A binder for this site has to solve a mixed chemical problem: the surface combines greasy side chains, charged groups and exposed backbone, and any polar group that loses its water needs a new partner. The target is a nuclear transport factor 2 family protein from Actinomycetota, possibly a single domain of it. Every structure and reported effect here is computed, not measured.

Target sequence: MSEQNVQLFQKAYDAFNRRDVEANLALMDDDVEGVPRVAAIESSYHGHEGTRRWWKDLLDAFPDMTAEVGEVRELGDVTVGAVHLRGRGAGSDIPSDQRVWQVCRWRHGKCIWWGIFDAQDEALKAVGLGE

Starting minibinder, 92 residues: MVSEEDKKALEEFFSAIKESLESGLEFEEVKEVLKKAYEYFFKEGISLNAEFNPEKKFYYVLLSTKKKSLSAKVYKGSDFEKILEKALKVLE

The binder meets the target mainly through three strands and its second helix. Each trial makes one mutation in the parent, meaning the best design so far, and is compared with it.

Problem 1. Does Ser47Asn, in the binder's first strand, compromise recognition of the target?

Solution. Yes, predicted recognition is compromised. Ser47 rests against the target's Asp97 and hydrogen-bonds to its backbone, whereas the mutant cannot be placed reliably. Asparagine is also polar, but its longer amide may not fit a bond made at such close range.

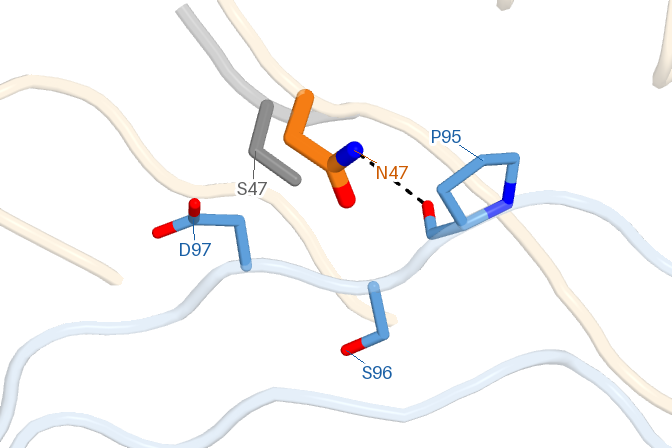
Ser47Asn beside target Pro95, Ser96 and Asp97, with the old side chain gray, the new one orange and target residues blue. Only one of the repeated predictions is pictured each time, with dashes for its possible hydrogen bonds; some don't hold up in repeat predictions, and the text doesn't count them.

Problem 2. In what direction, if any, would Glu51Asn, further along that strand, move binding?

Solution. Sharply downward, in the prediction. Glu51 lies against target Ala61 and the Gly89 to Gly91 stretch, hydrogen-bonding to the backbone of Gly91 and Ser92 and to the Ser92 side chain. The mutant has no dependable binding arrangement. A carboxylate suits a loop's backbone NH groups, and the shorter, neutral asparagine probably cannot stand in for it.

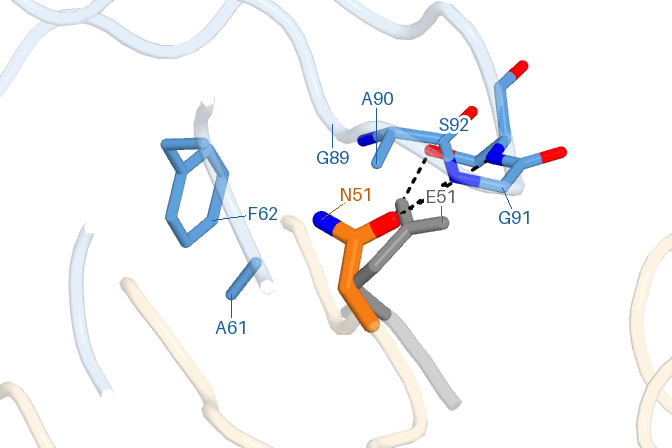
Glu51Asn with target Ala61, Phe62 and Gly89 to Ser92.

Problem 3. Assess whether Lys66Leu, in a binder loop, damages binding.

Solution. It doesn't; predicted binding is about stable. Both side chains only graze target Arg99 and Trp101, so their chemistry seems to matter little. Some packing shifts elsewhere without net benefit, and the starting design remains the parent.

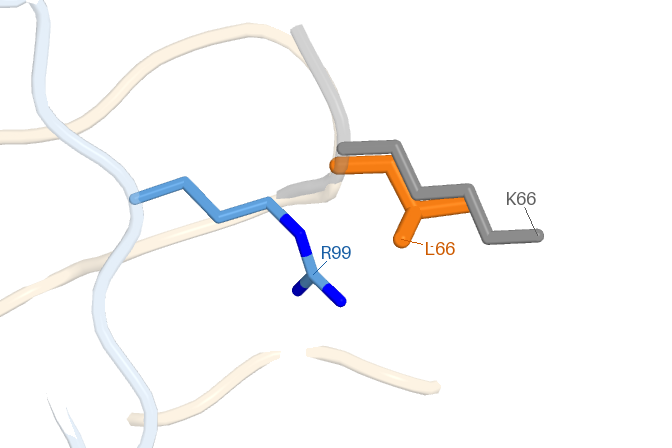
Lys66Leu near target Arg99.

Problem 4. Would you expect Val74Ile, in the third strand, to help this binder engage the target?

Solution. Yes, it is predicted to help. Neither residue makes lasting contact with the target, but binder Tyr60 gains packing against target Val38 and Phe62, and binder Lys73 against target Ile41. The extra carbon may act indirectly, adjusting how the binder's sheet sits. This design becomes the parent.

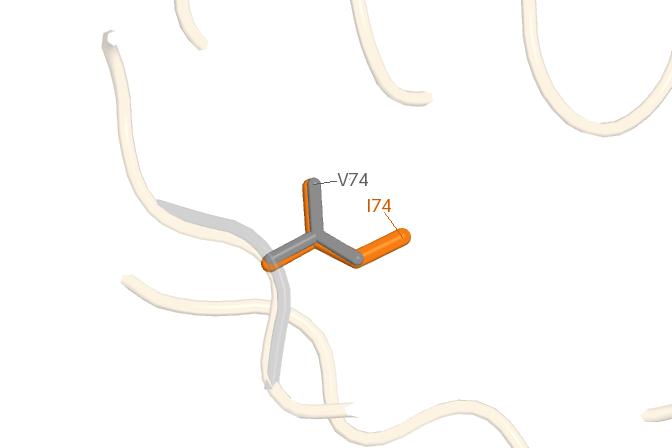
Val74Ile, with no target residue close enough to draw.

Problem 5. A quick check on Glu51Arg, in the first strand: gain, loss, or wash?

Solution. A large predicted loss. In this parent, Glu51 also touches target Phe62 and keeps its bonds to Gly91 and Ser92, while the mutant's placement is uncertain. Arginine is bulky, positive and a hydrogen-bond donor, likely a poor match for a loop that offers donors of its own.

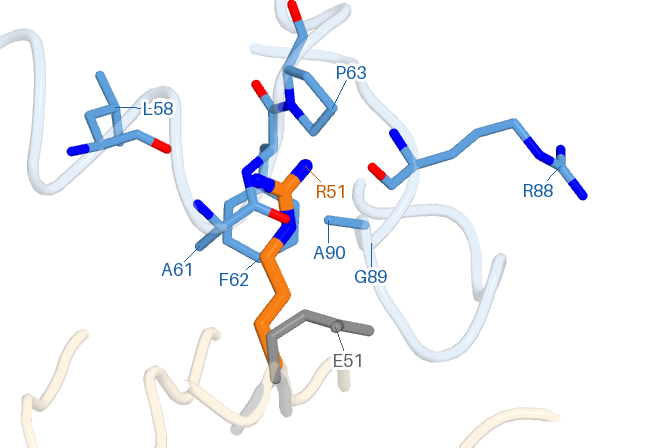
Glu51Arg laid onto the parent's pose, with target Leu58, Ala61 to Pro63 and Arg88 to Ala90.

Problem 6. Does Glu44Asn, in the binder's second helix, compromise recognition?

Solution. Yes, modelled recognition weakens. Neither residue holds a contact with the target. Elsewhere, binder Lys56 loses its salt bridge to target Asp57, and binder Lys73 lets go of target Val38 and Tyr45. The contacts do not explain how the effect travels that far.

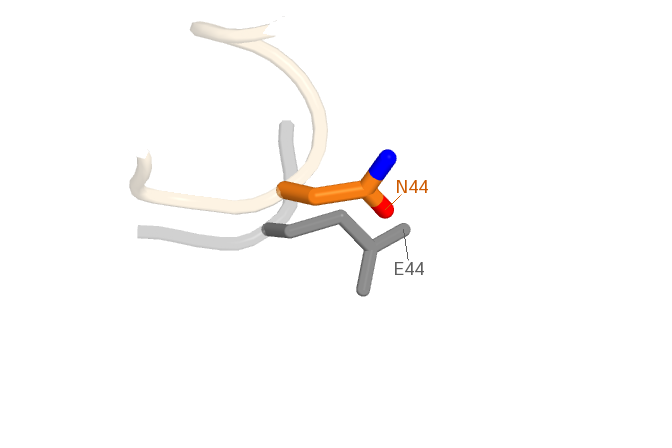
Glu44Asn, with no target residue within drawing range.

Problem 7. Which way, if any, would Glu51Leu move binding?

Solution. Far downward, as computed, with no trustworthy complex. Leucine could in principle pack against target Ala61 and Phe62, but it cannot replace glutamate's hydrogen bonds to Gly91 and Ser92. Nonpolar contact alone appears insufficient here.

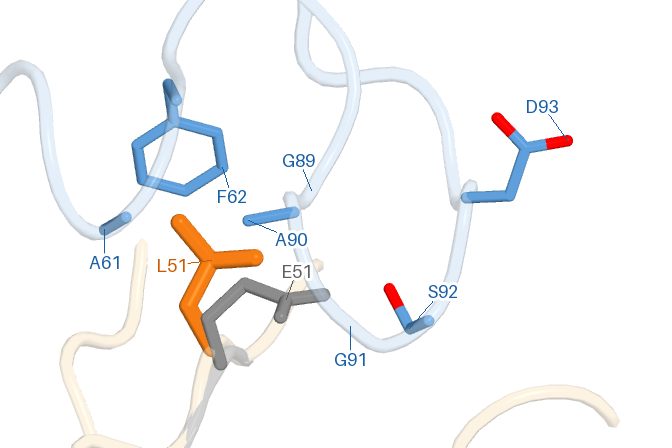
Glu51Leu laid onto the parent's pose, with target Ala61, Phe62 and Gly89 to Asp93.

Problem 8. Assess whether Glu51Asn damages binding now that the parent carries Ile74.

Solution. It does; predicted binding suffers badly. Glutamate's hold on the target's Gly91 and Ser92 again gives way to an uncertain placement. Ile74 evidently cannot make up for the lost reach and charge.

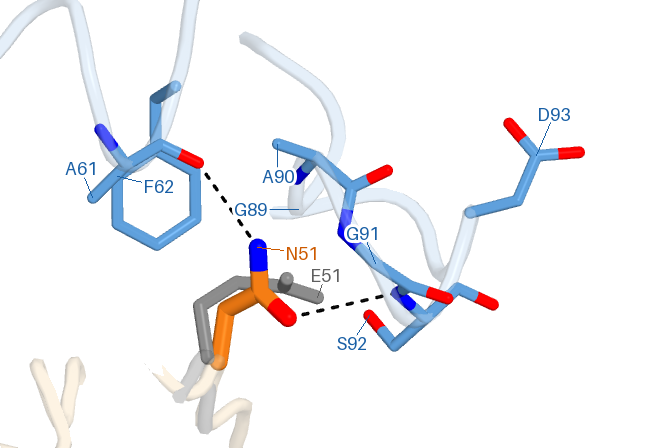
Glu51Asn with target Ala61, Phe62 and Gly89 to Asp93.

Problem 9. Would you expect Ser47Ile, in the first strand, to help engagement?

Solution. No, it is expected to hinder engagement severely, and no reliable complex emerges. Isoleucine adds branched bulk and removes the hydroxyl that bonds to the backbone of target Asp97. Together with the milder asparagine result, this suggests that both small size and polarity count.

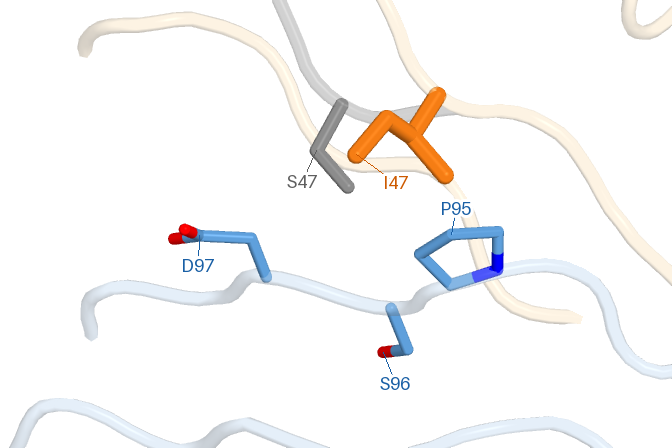
Ser47Ile beside target Pro95, Ser96 and Asp97.

Problem 10. Is Glu51Ser a gain, a loss, or a wash?

Solution. A heavy predicted loss, with the binder's position left in doubt. Serine can hydrogen-bond but is probably too short to reach target Gly91 and Ser92. Every replacement tried here removes the carboxylate, which points to that group, at glutamate's length, as the requirement.

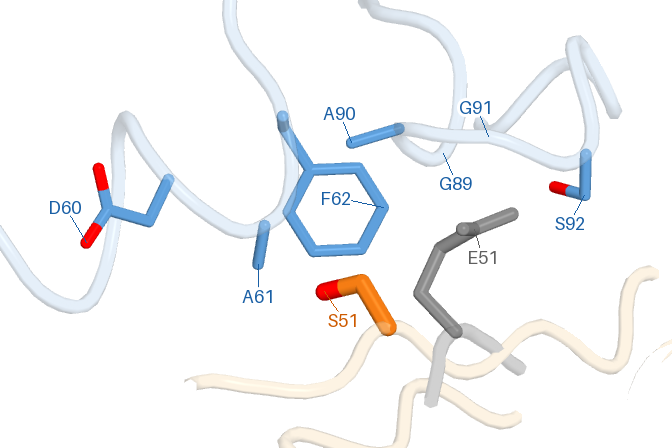
Glu51Ser with target Asp60 to Phe62 and Gly89 to Ser92.

Problem 11. Does Ser71Ile, in the third strand, compromise recognition?

Solution. No, predicted recognition improves greatly. Ser71 pairs backbone to backbone with target Ala39; isoleucine keeps that bond and adds packing against target Val38. Binder Tyr60 gives up its own Val38 contact, and the backbone of binder Leu63 gains a bond to target Gln98. Isoleucine favors strands and suits a nonpolar neighbor, which plausibly explains the gain. The mutation joins Ile74 in the parent.

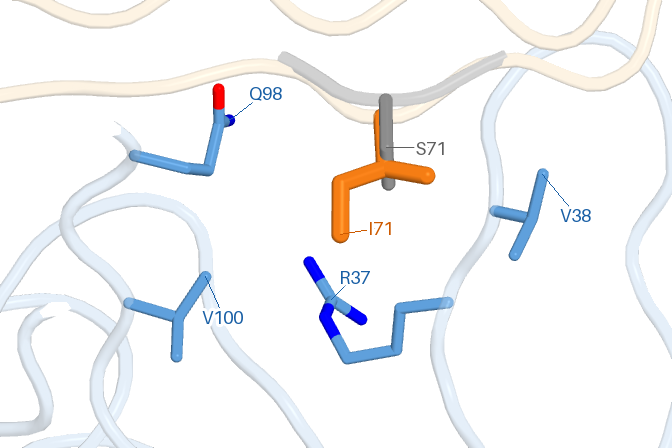
Ser71Ile with target Arg37, Val38, Gln98 and Val100.

Problem 12. In what direction, if any, would Asn49Leu, in the first strand, move binding?

Solution. Steeply downward, by prediction. Asn49 touches target Ile94 and hydrogen-bonds to its backbone, but the mutant finds no convincing placement. Either the lost bond or leucine's shape could be responsible, and this trial alone cannot separate them.

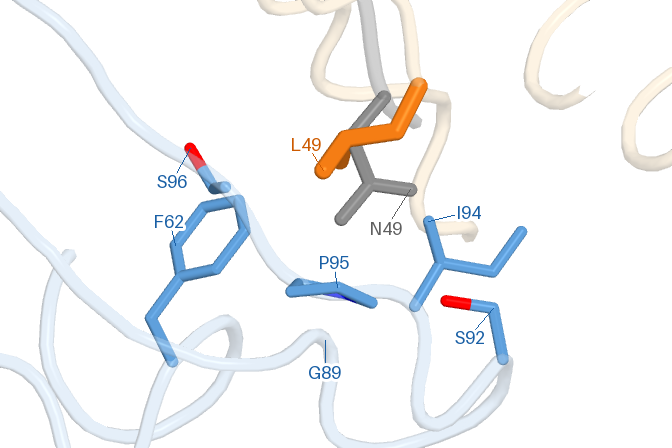
Asn49Leu with target Phe62, Gly89, Ser92 and Ile94 to Ser96.

Problem 13. Assess whether Lys56Ile, in a binder loop, damages binding.

Solution. It doesn't; modelled binding holds about steady. Lysine forms a salt bridge with target Asp57, which isoleucine merely brushes. That ion pair seems dispensable, perhaps because binder Lys73 can also pair with Asp57. The parent keeps Lys56.

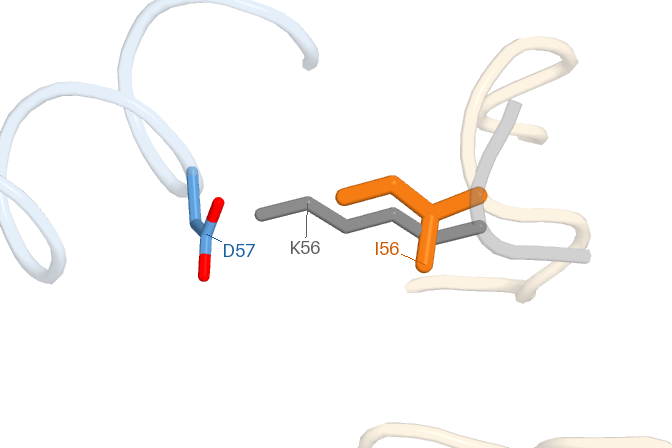
Lys56Ile beside target Asp57.

Problem 14. Would you expect Asn49Ala, in the first strand, to help engagement?

Solution. Yes, the prediction says it should. Alanine gives up asparagine's contacts with target Ile94 and nestles against Ser96. The backbone of binder Ala50 now bonds to target Ser92, and binder Glu51 gains a bond to the backbone of target Ala90. A smaller residue may let the loop settle closer, so leucine's problem was probably bulk rather than the missing bond. Ala49 is carried forward.

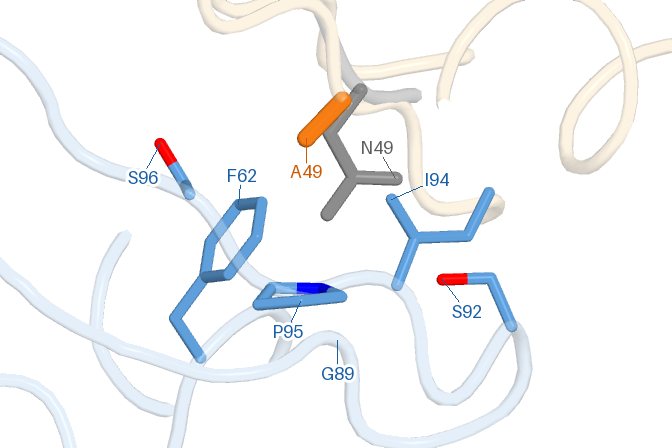
Asn49Ala with target Phe62, Gly89, Ser92 and Ile94 to Ser96.

Problem 15. A quick check on Ala50Leu, next along the strand: gain, loss, or wash?

Solution. A predicted loss. Both residues bond to target Ser92 through their backbone, and leucine adds no lasting contact. The contacts leave the decline unexplained, though crowding is possible.

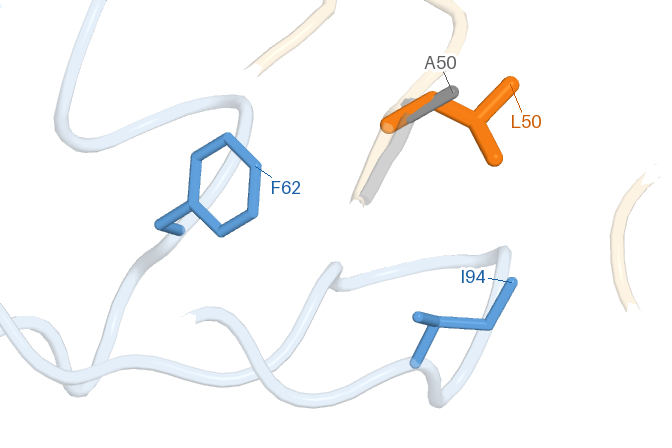
Ala50Leu near target Phe62 and Ile94.

Problem 16. Does Lys86Glu, in the binder's third helix, compromise recognition?

Solution. No, computed recognition is essentially unaffected. Lysine only skims target Ala39, and glutamate makes no regular contact. Although binder Tyr60 gains packing against target Phe62, charge at this fringe position seems unimportant. The parent is unchanged.

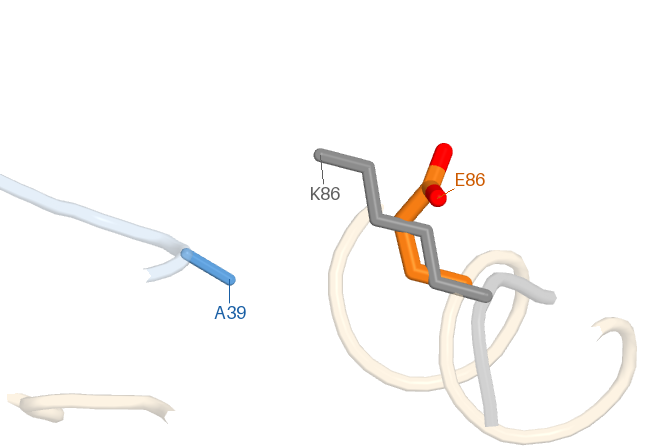
Lys86Glu near target Ala39.

Problem 17. Which way, if any, would Ala50Arg, in the first strand, move binding?

Solution. Strongly downward, in the model. Alanine's backbone bonds to target Ser92, whereas the mutant cannot be positioned with confidence. As leucine also sets the design back, room is probably limited here, and arginine's charge may add to the cost.

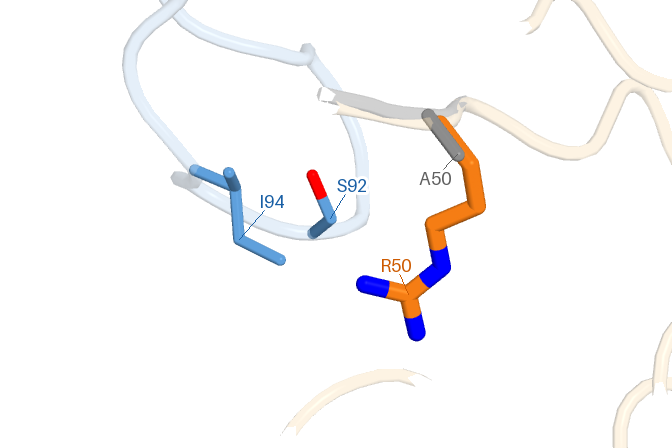
Ala50Arg near target Ser92 and Ile94.

Problem 18. Assess whether Leu70Asp, in the third strand, damages binding.

Solution. It does; predicted binding suffers greatly. Leu70 bonds through its backbone to target Gln98, while aspartate loses that bond and brings a negative charge close to target Asp118. Binder Phe58 and Tyr60 gain contacts with target Ile41 and Ala39, respectively, but Tyr60 leaves Asp57 and Leu58, and the Lys56 salt bridge breaks. Repulsion, along with aspartate's poor fit in strands, probably shifts the sheet.

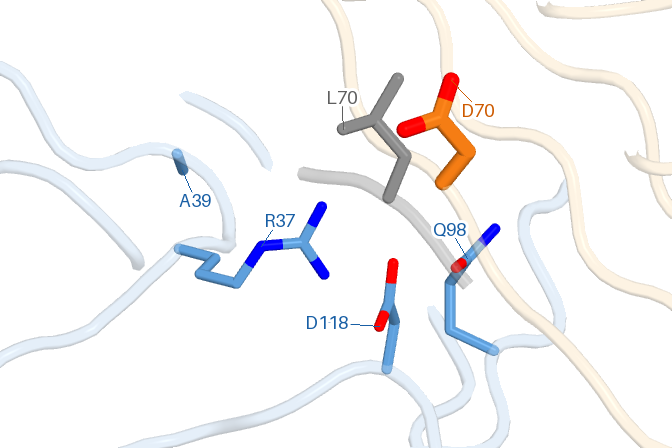
Leu70Asp with target Arg37, Ala39, Gln98 and Asp118.

The best design overall comes from trial 14 and carries Val74Ile, Ser71Ile and Asn49Ala. It is predicted to bind far better than the start, with a confidently modelled interface.

Final sequence: MVSEEDKKALEEFFSAIKESLESGLEFEEVKEVLKKAYEYFFKEGISLAAEFNPEKKFYYVLLSTKKKSLIAKIYKGSDFEKILEKALKVLE

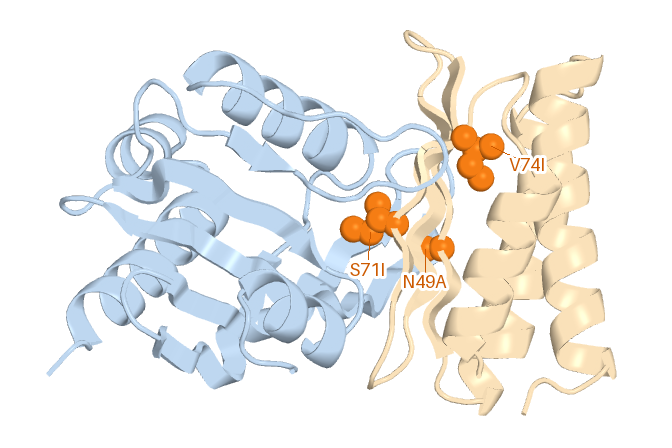
The final complex, with the target pale blue, the binder pale orange and side chains that differ from the start as orange spheres.

The predictions favor a binder that satisfies this target's exposed backbone and fits closely around it. They want glutamate at binder position 51 for the target's Ala90 to Ser92 loop, serine at 47 for the Asp97 backbone, and small residues, here alanines, at 49 and 50. In the third strand they favor isoleucine at 71, covering target Val38 while pairing with Ala39, and isoleucine at 74 as indirect support. Binder Phe27, Tyr38, Tyr60 and Leu62 supply further nonpolar packing, and Ser69 and Lys73 further hydrogen bonds, though none was mutated.

Binder positions 56, 66 and 86 tolerate the changes tried. The predictions argue against replacing Glu51, adding bulk at 47, 49 or 50, putting asparagine at 44, or placing an acid at 70, next to the target's Asp118.